The binder covered a largely hydrophobic surface of a STAS/SEC14 domain-containing protein, where helices and loops framed a stretch of β-sheet and charged residues lay along the rim.

Target sequence: MEVEVVSEGPVHCFAALGNVLLSVYWGAPDAAVLHDRIAWVERVRASHGKGGLLVVVCDGASGSLPDAAFRERSRAQAQRFEDTIVFSASVIEGDGVLPGLVRAFLRGLALLAPRRVETAFFERVEPAAAWVEARAVPHGGPDATQLRNALETLRARRLP

Starting sequence of the 63-residue helical minibinder: SSSSSEEKEELRSIKREIKKKIKASNNDKLLSKFNEVIDWIDDDDDDDVEVLMFFLAIIKKNA

Here is the predicted structure of the unmutated complex.
């Protein structure tokens, strides 16, 4: 199973590994980049039936929130593809009390939301990759080793 | 139900604790950003994975 770069720019890289989209961010991208993944979702629907996201926000990422257009388009796509994109893992690295409290808050939000997309937050790639494997492999997706290796490669990519 | 009600109260408690720790750091920029994110989240009950991931990046950047 081979990594396919779907979209890349100054602050983002989307790469497909079977039915999992690896999303690496170094900042908040323009909402337009979300269009770049639509063709991949349609391929997953046809080839696997179900897939999901594995998202990493890298150290040094911009301290700015995405704008309203990004928020609205992300929400609209989540609704549009809720029968196909059914799991999402986010790796949010950081040690200490404050990052820990923020992750706990985000986990609580996910538990209370009426979600079709199963959502989880992790402090490290290893547990996130294992969690994604458990959900992707039953639909013909990648294992945790493939996911970790692909993420390592993508995180090393830096656009000038 | 009562389980959902207990979870909502726990969330409010975590939110207060985060705000308390930010205030104790005397970081006005971080406090302003935290309040902005909370207002944004409170306006929408739908979790957007891409949106939520930037929350901790803001905390890390400004802590």
């Amino acid at each position: 199973m081979e990594v396919e770069v779907v979209s890349e720019g100054p602050v983002h890289c989307f790469a497909a590994l079977g039915n999992v989209l690896l999303s690496v961010y170094w900042g908040a991208p323009d909402a337009a980049v979300l269009h770049d993944r639509i063709a991949w979702v349609e391929r997953v629907r046809a080839s696997h039936g179900k897939g999901g996201l594995l998202v990493v926000v890298c150290d040094g990422a911009s301290g700015s929130l995405p704008d309203a257009a990004f928020r609205e388009r992300s929400r609209a796509q989540a609704q549009r593809f809720e029968d196909t994109i059914v799991f999402s893992a986010s790796v949010i690295e950081g040690d200490g009390v404050l990052p820990g409290l923020v992750r706990a808050f985000l986990r609580g939000l996910a538990l209370l939301a009426p979600r079709r997309v199963e959502t989880a937050f992790f402090e490290r790639v290893e547990p996130a990759a294992a969690w994604v494997e458990a959900r992707a492999v039953p639909h013909g997706g990648p294992d945790a080793t493939q996911l970790r290796n692909a993420l390592e490669t993508l995180r090393a990519r830096r656009l000038p | 139900s009562s389980s959902s009600s207990e979870e909502k109260e726990e969330l409010r408690s975590i939110k207060r604790e985060i705000k308390k720790k930010i205030k104790a750091s005397n970081n006005d920029k971080l406090l302003s950003k935290f309040n902005e994110v909370i207002d944004w989240i409170d306006d929408d009950d739908d979790d957007d994975v891409e949106v939520l991931m930037f929350f901790l990046a803001i905390i890390k950047k400004n802590a």

Each candidate was made from the best design so far, called the reference, and compared with it. All structures and binding effects were computational estimates, which only experiments could confirm. Residues belong to the binder unless labelled as the target's.

The first candidate carried S4R in helix 1, where the serine only grazed target L112. Predicted affinity was essentially unchanged, and the swap was not kept. The arginine lay against target L112 and hydrogen-bonded to its backbone, but such a peripheral bond may gain little over bonding to water.

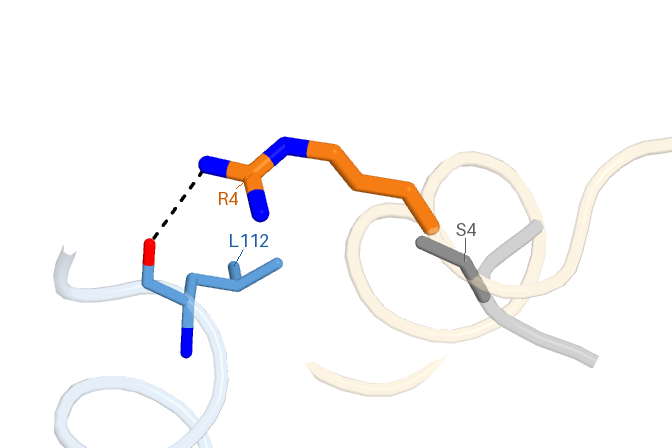
S4R is shown beside target L112, with the old side chain gray, the new one orange and the target's residues blue. Here and below, any dashes link polar atoms that lie close in one sampled model; the description keeps to bonds found in a majority of the models.

W40E replaced a helix 2 tryptophan that rested against target L65, P66 and R71 and made a backbone hydrogen bond to that arginine. The candidate ranked lower and was dropped. Its position on the target could not be modelled reliably, so the loss of the ring's broad packing surface was only a plausible cause.

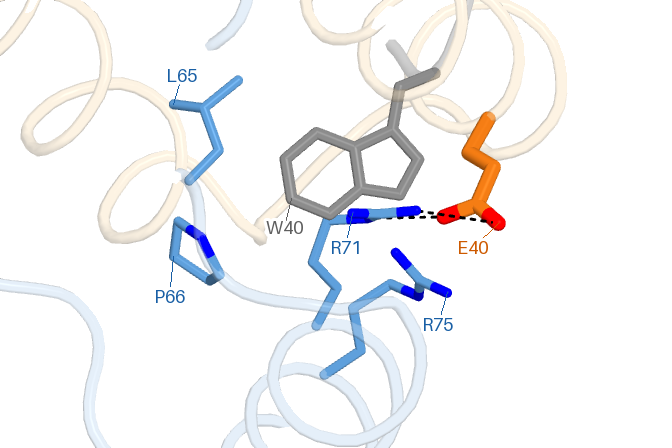
W40E is shown with target L65, P66, R71 and R75.

I18Y and I38V came together. In helix 1, I18 touched target L98, L101, V102 and F105, while I38 reached the same phenylalanine from helix 2. Predicted affinity was far lower, and both swaps were discarded. No trustworthy complex emerged. A bulky, hydroxyl-bearing tyrosine may have fitted the greasy patch poorly, though the shorter valine could also have contributed.

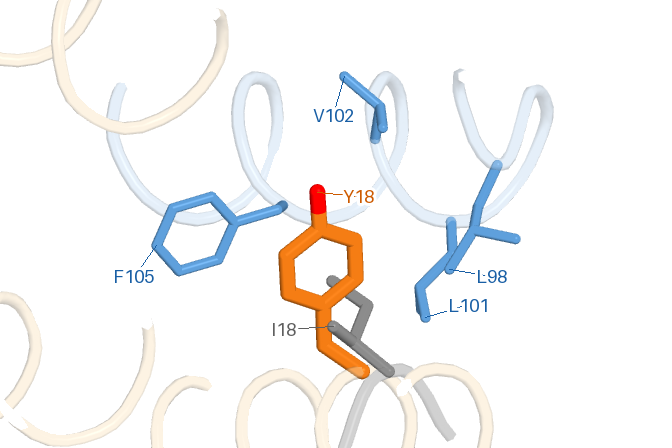
I18Y appears among target L98, L101, V102 and F105.

The next candidate combined I14M, E50W and I59V. I14 touched target L101, A104 and F105. In helix 3, E50 met target Y25 and formed a salt bridge with target R37, and I59 contacted target L98 and V102. This combination ranked lower and was set aside. W50 reached target F70 and S74 but gave up the salt bridge, M14 lost target L101, and V59 traded target V102 for P99. Any of these losses might have outweighed the added contacts.

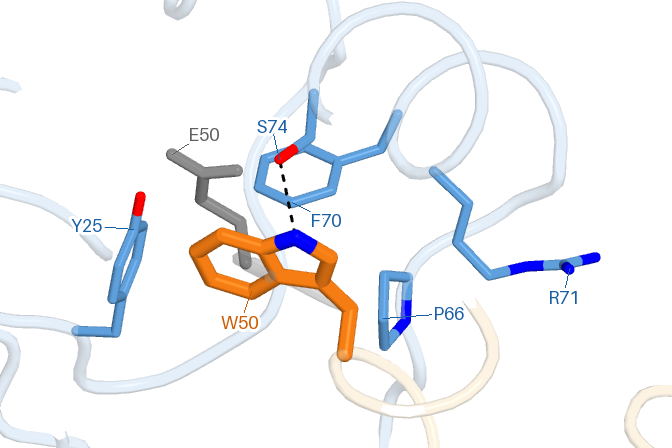
E50W is shown with target Y25, P66, F70, R71 and S74, with the old binder superimposed on the new pose.

D47V altered the acidic loop before helix 3, at an aspartate that just brushed target R115. Predicted affinity was higher, making this the new reference. The valine also merely brushed that arginine, so the contacts did not explain the gain. Less charge crowding within the loop was one possibility.

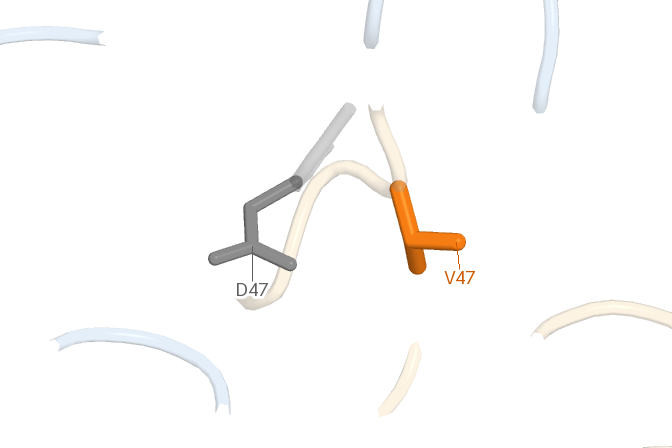
D47V is shown with the old binder superimposed on the new pose and no target residue near enough to draw.

I38L and F55M changed residues that, in the new reference, touched target F105 and L65, respectively. The pair ranked lower and was not retained. L38 still met target F105, while M55 left target L65 for F105 and L106. Both swaps preserved hydrophobicity, which suggested that shape mattered at one or both sites.

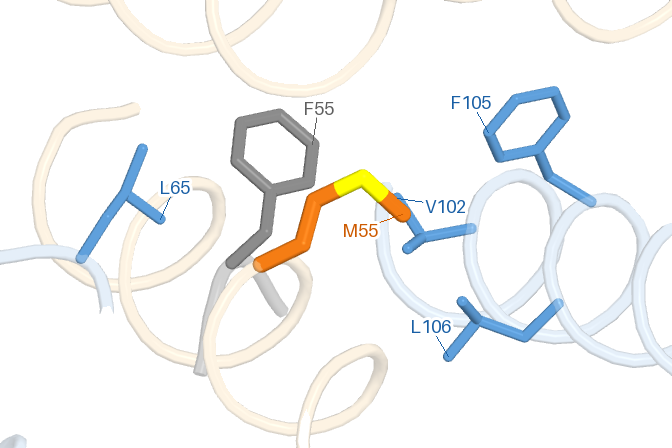
F55M appears with target L65, V102, F105 and L106.

E7I, M53V and L56A followed. E7 scarcely reached target L112; M53 lay against target V55, V57, S90 and I92; and L56 touched target I92, P99, V102 and R103. The candidate ranked higher, and all three swaps joined D47V in the reference. I7 now nestled against target G108, L111 and L112, whereas V53 kept only target V57 and A56 only target I92. Nearby, K60 gained a salt bridge to target E93 in place of a backbone hydrogen bond. Isoleucine probably suited the leucine-rich patch better than glutamate, and smaller residues may have eased the fit of helix 3, but their effects were not separated.

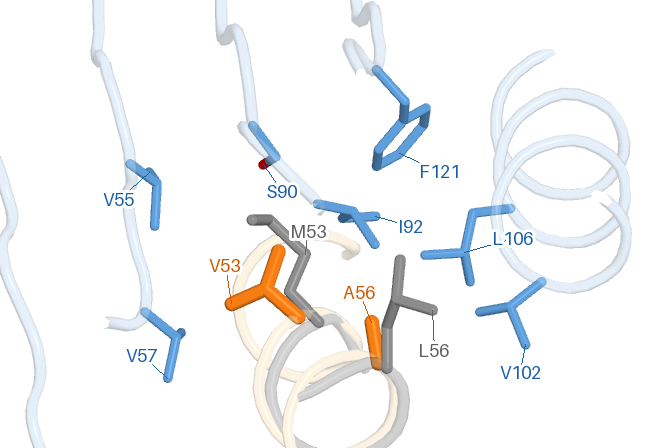
M53V and L56A are shown with target V55, V57, S90, I92, V102, L106 and F121.

I18L revisited the isoleucine lying against target L98, L101, V102 and F105. Predicted affinity held steady, and the reference stayed. Leucine retained only target L101 and F105, which was apparently enough for an aliphatic side chain of the same size.

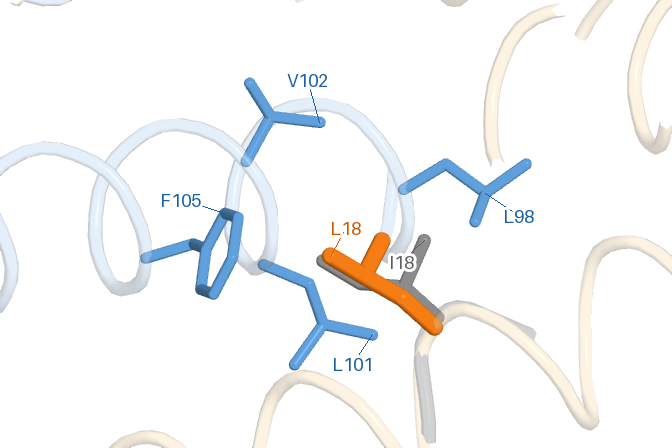
I18L is shown with target L98, L101, V102 and F105.

I22V shortened a helix 1 residue that made only glancing contact with target L98. It ranked about level with the reference and was not adopted. Valine had no persistent contact with the target, but there had probably been little to lose.

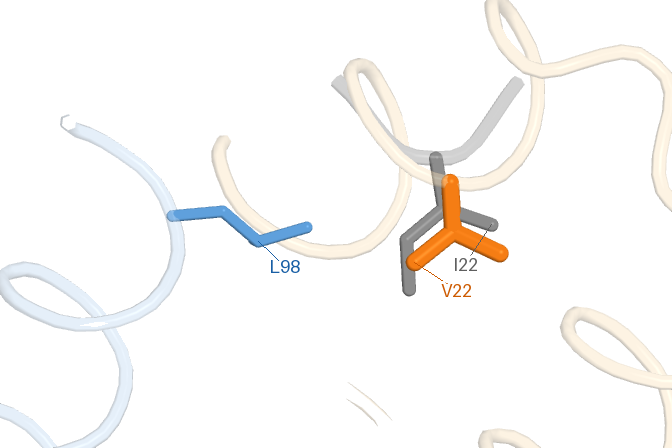
I22V appears beside target L98.

E17D shortened a glutamate that leaned on target L101. There was no appreciable change in predicted affinity, so E17 remained. Aspartate preserved both the contact and the charge, which likely made the two interchangeable.

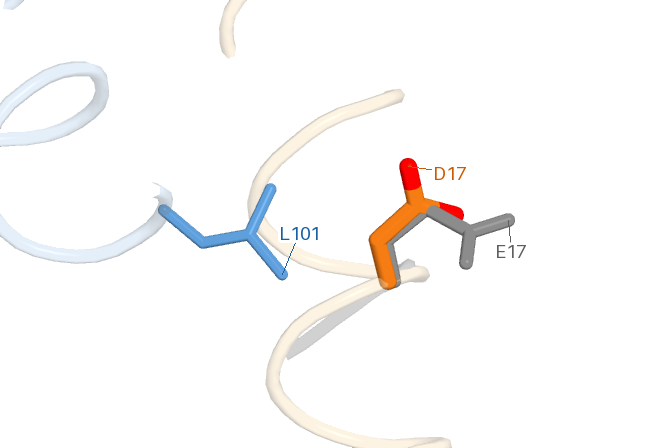
E17D appears beside target L101.

I18L was then paired with L52I. I18 contacted target L98, L101, V102 and F105, and L52 touched target L106. The ranking hardly moved, and neither swap was kept. L18 again lost target L98 and V102, while I52 held on to target L106. Both sites seemed to tolerate an exchange between these isomers.

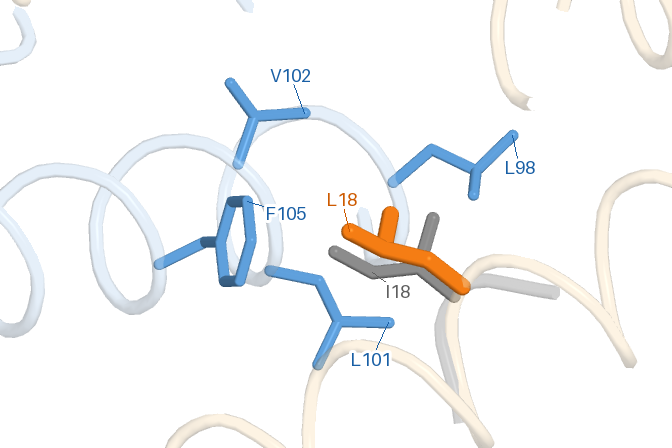
I18L, from the paired swap, is shown with target L98, L101, V102 and F105.

L11F enlarged a helix 1 leucine seated against target F105, G108, L109 and L112. Predicted affinity was lower, so leucine stayed. Phenylalanine touched the same residues, but I7 lost target G108 and W40 lost target P66. The rigid ring may have been too bulky to let the surrounding surfaces meet closely.

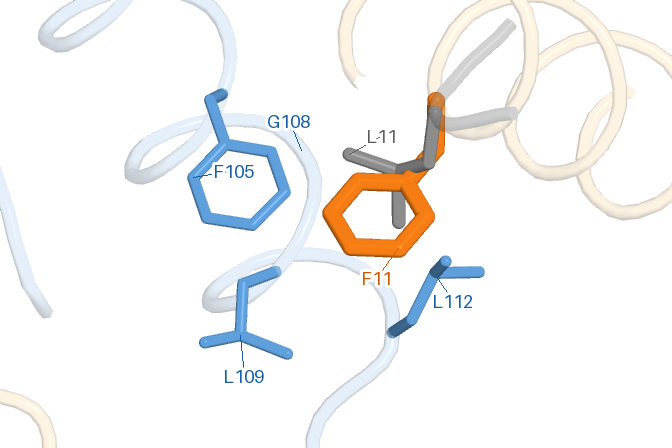
L11F is shown among target F105, G108, L109 and L112.

Another candidate joined S4R, F54M and K60R. S4 skimmed target L112; F54 lay against target Y25, G27, A28, P29, P66 and F70; and K60 formed salt bridges with target D59 and E93. It ranked about the same, leaving the reference in place. R4 again bonded to the backbone of target L112, and M54 lost target G27 and P29. R60 kept the bridge to target D59 but bonded to target E93 through that residue's backbone. The swaps may each have been mild, or their effects may have cancelled.

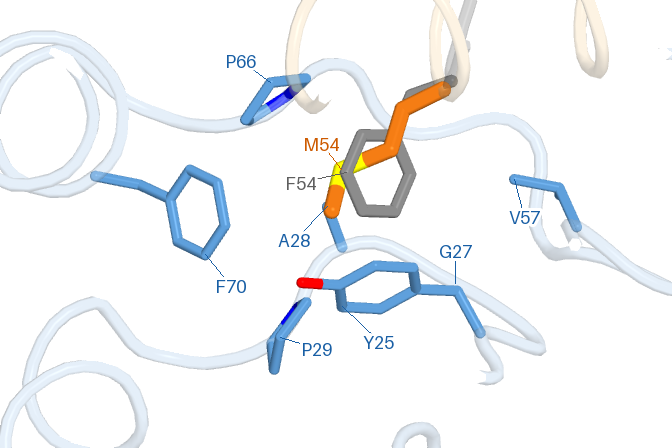
F54M appears with target Y25, G27, A28, P29, V57, P66 and F70.

W40E returned on the current reference, where the tryptophan still covered target L65, P66 and R71. Once more, predicted affinity was lower and the swap was rejected. E40 formed a salt bridge with target R71 but sat near the like charge of target E72. Position 40 lost target L65 and P66, and E36 and V37 also let go of that leucine. The new ionic contact apparently could not repay the lost packing.

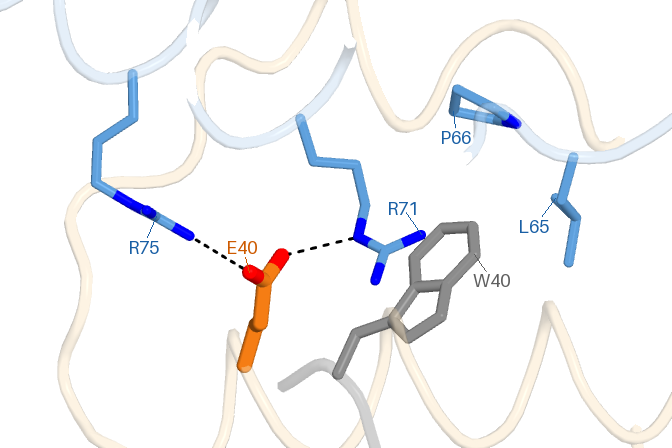
W40E is shown in this background with target L65, P66, R71 and R75.

E17R and K33Q were made together. E17 touched target L101, while K33 in helix 2 touched target L65 and hydrogen-bonded to the backbone of target G63. This candidate ranked higher and became the reference. Both new residues kept those contacts, and I58 picked up target S64. So small a change in contacts left the gain largely unexplained; the redistribution of charge may have helped, but neither swap could be credited alone.

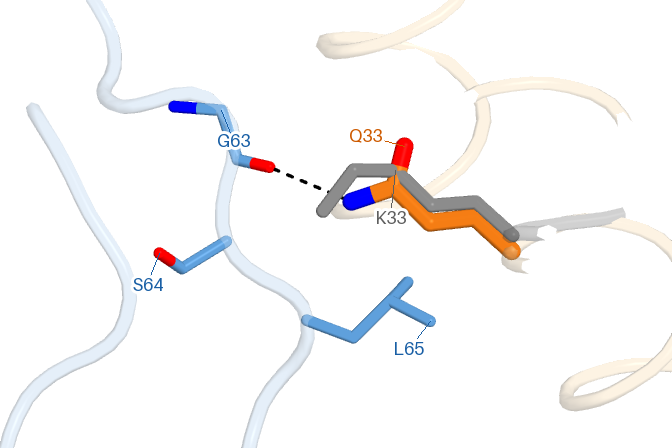
K33Q appears with target G63, S64 and L65.

I7Y, E50Q and A56W came next. I7 contacted target G108, L111 and L112, E50 now touched target V55, and A56 met target I92. Predicted affinity was far lower, and the reference stood. Y7 retained only target L111. Q50 added hydrogen bonds to target S88 and S90, and W56 spread onto target E93, G94, P99 and V102, while I59, K60 and K61 each lost contact with part of the target. Poorer packing at position 7, crowding at 56 or the missing charge at 50 could each have contributed.

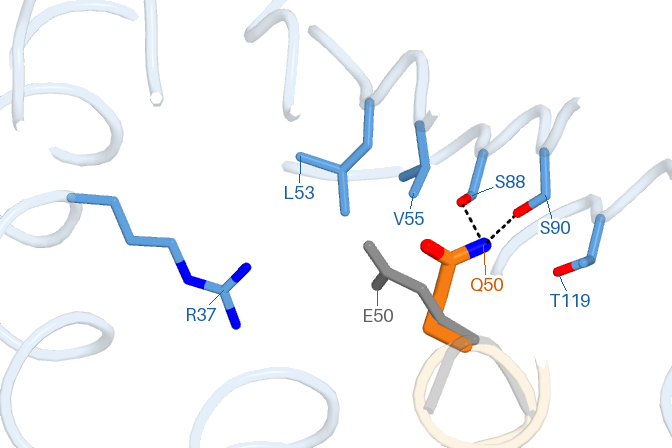
E50Q is shown with target R37, L53, V55, S88, S90 and T119.

The best design overall carried E7I, E17R, K33Q, D47V, M53V and L56A, and it ranked far higher than the starting binder.

Final sequence: SSSSSEIKEELRSIKRRIKKKIKASNNDKLLSQFNEVIDWIDDDDDVDVEVLVFFAAIIKKNA

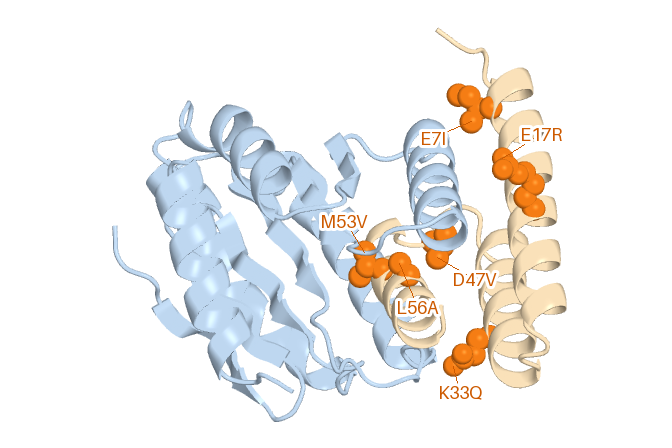
The final complex is shown with the target pale blue, the binder pale orange and the side chains that differ from the start as orange spheres.

Against this target, the predictions favored well-fitted hydrophobic side chains. Aliphatic residues at binder positions 7, 11, 14 and 18 covered the target's helical face from L98 to L112, with leucine or isoleucine serving at 18. W40 covered target L65, P66 and R71, while F54 lay between target Y25, P66 and F70. Small residues at 53 and 56, favored together with I7, faced the target's strands. Around the rim, D44 and D46 paired with target R75 and R115, and K60 with target D59 and E93, although these bridges were not tested individually. Valine was preferred to aspartate at 47, and R17 and Q33 were favored as a pair.

The predictions argued most directly against glutamate at 40 and phenylalanine at 11. Less certainly, because the swaps came in groups, they discouraged large aromatics at 7, 18, 50 and 56, and replacing I38, E50 or F55. Added bulk or extra polar bonds were best avoided when they came at the expense of existing hydrophobic packing.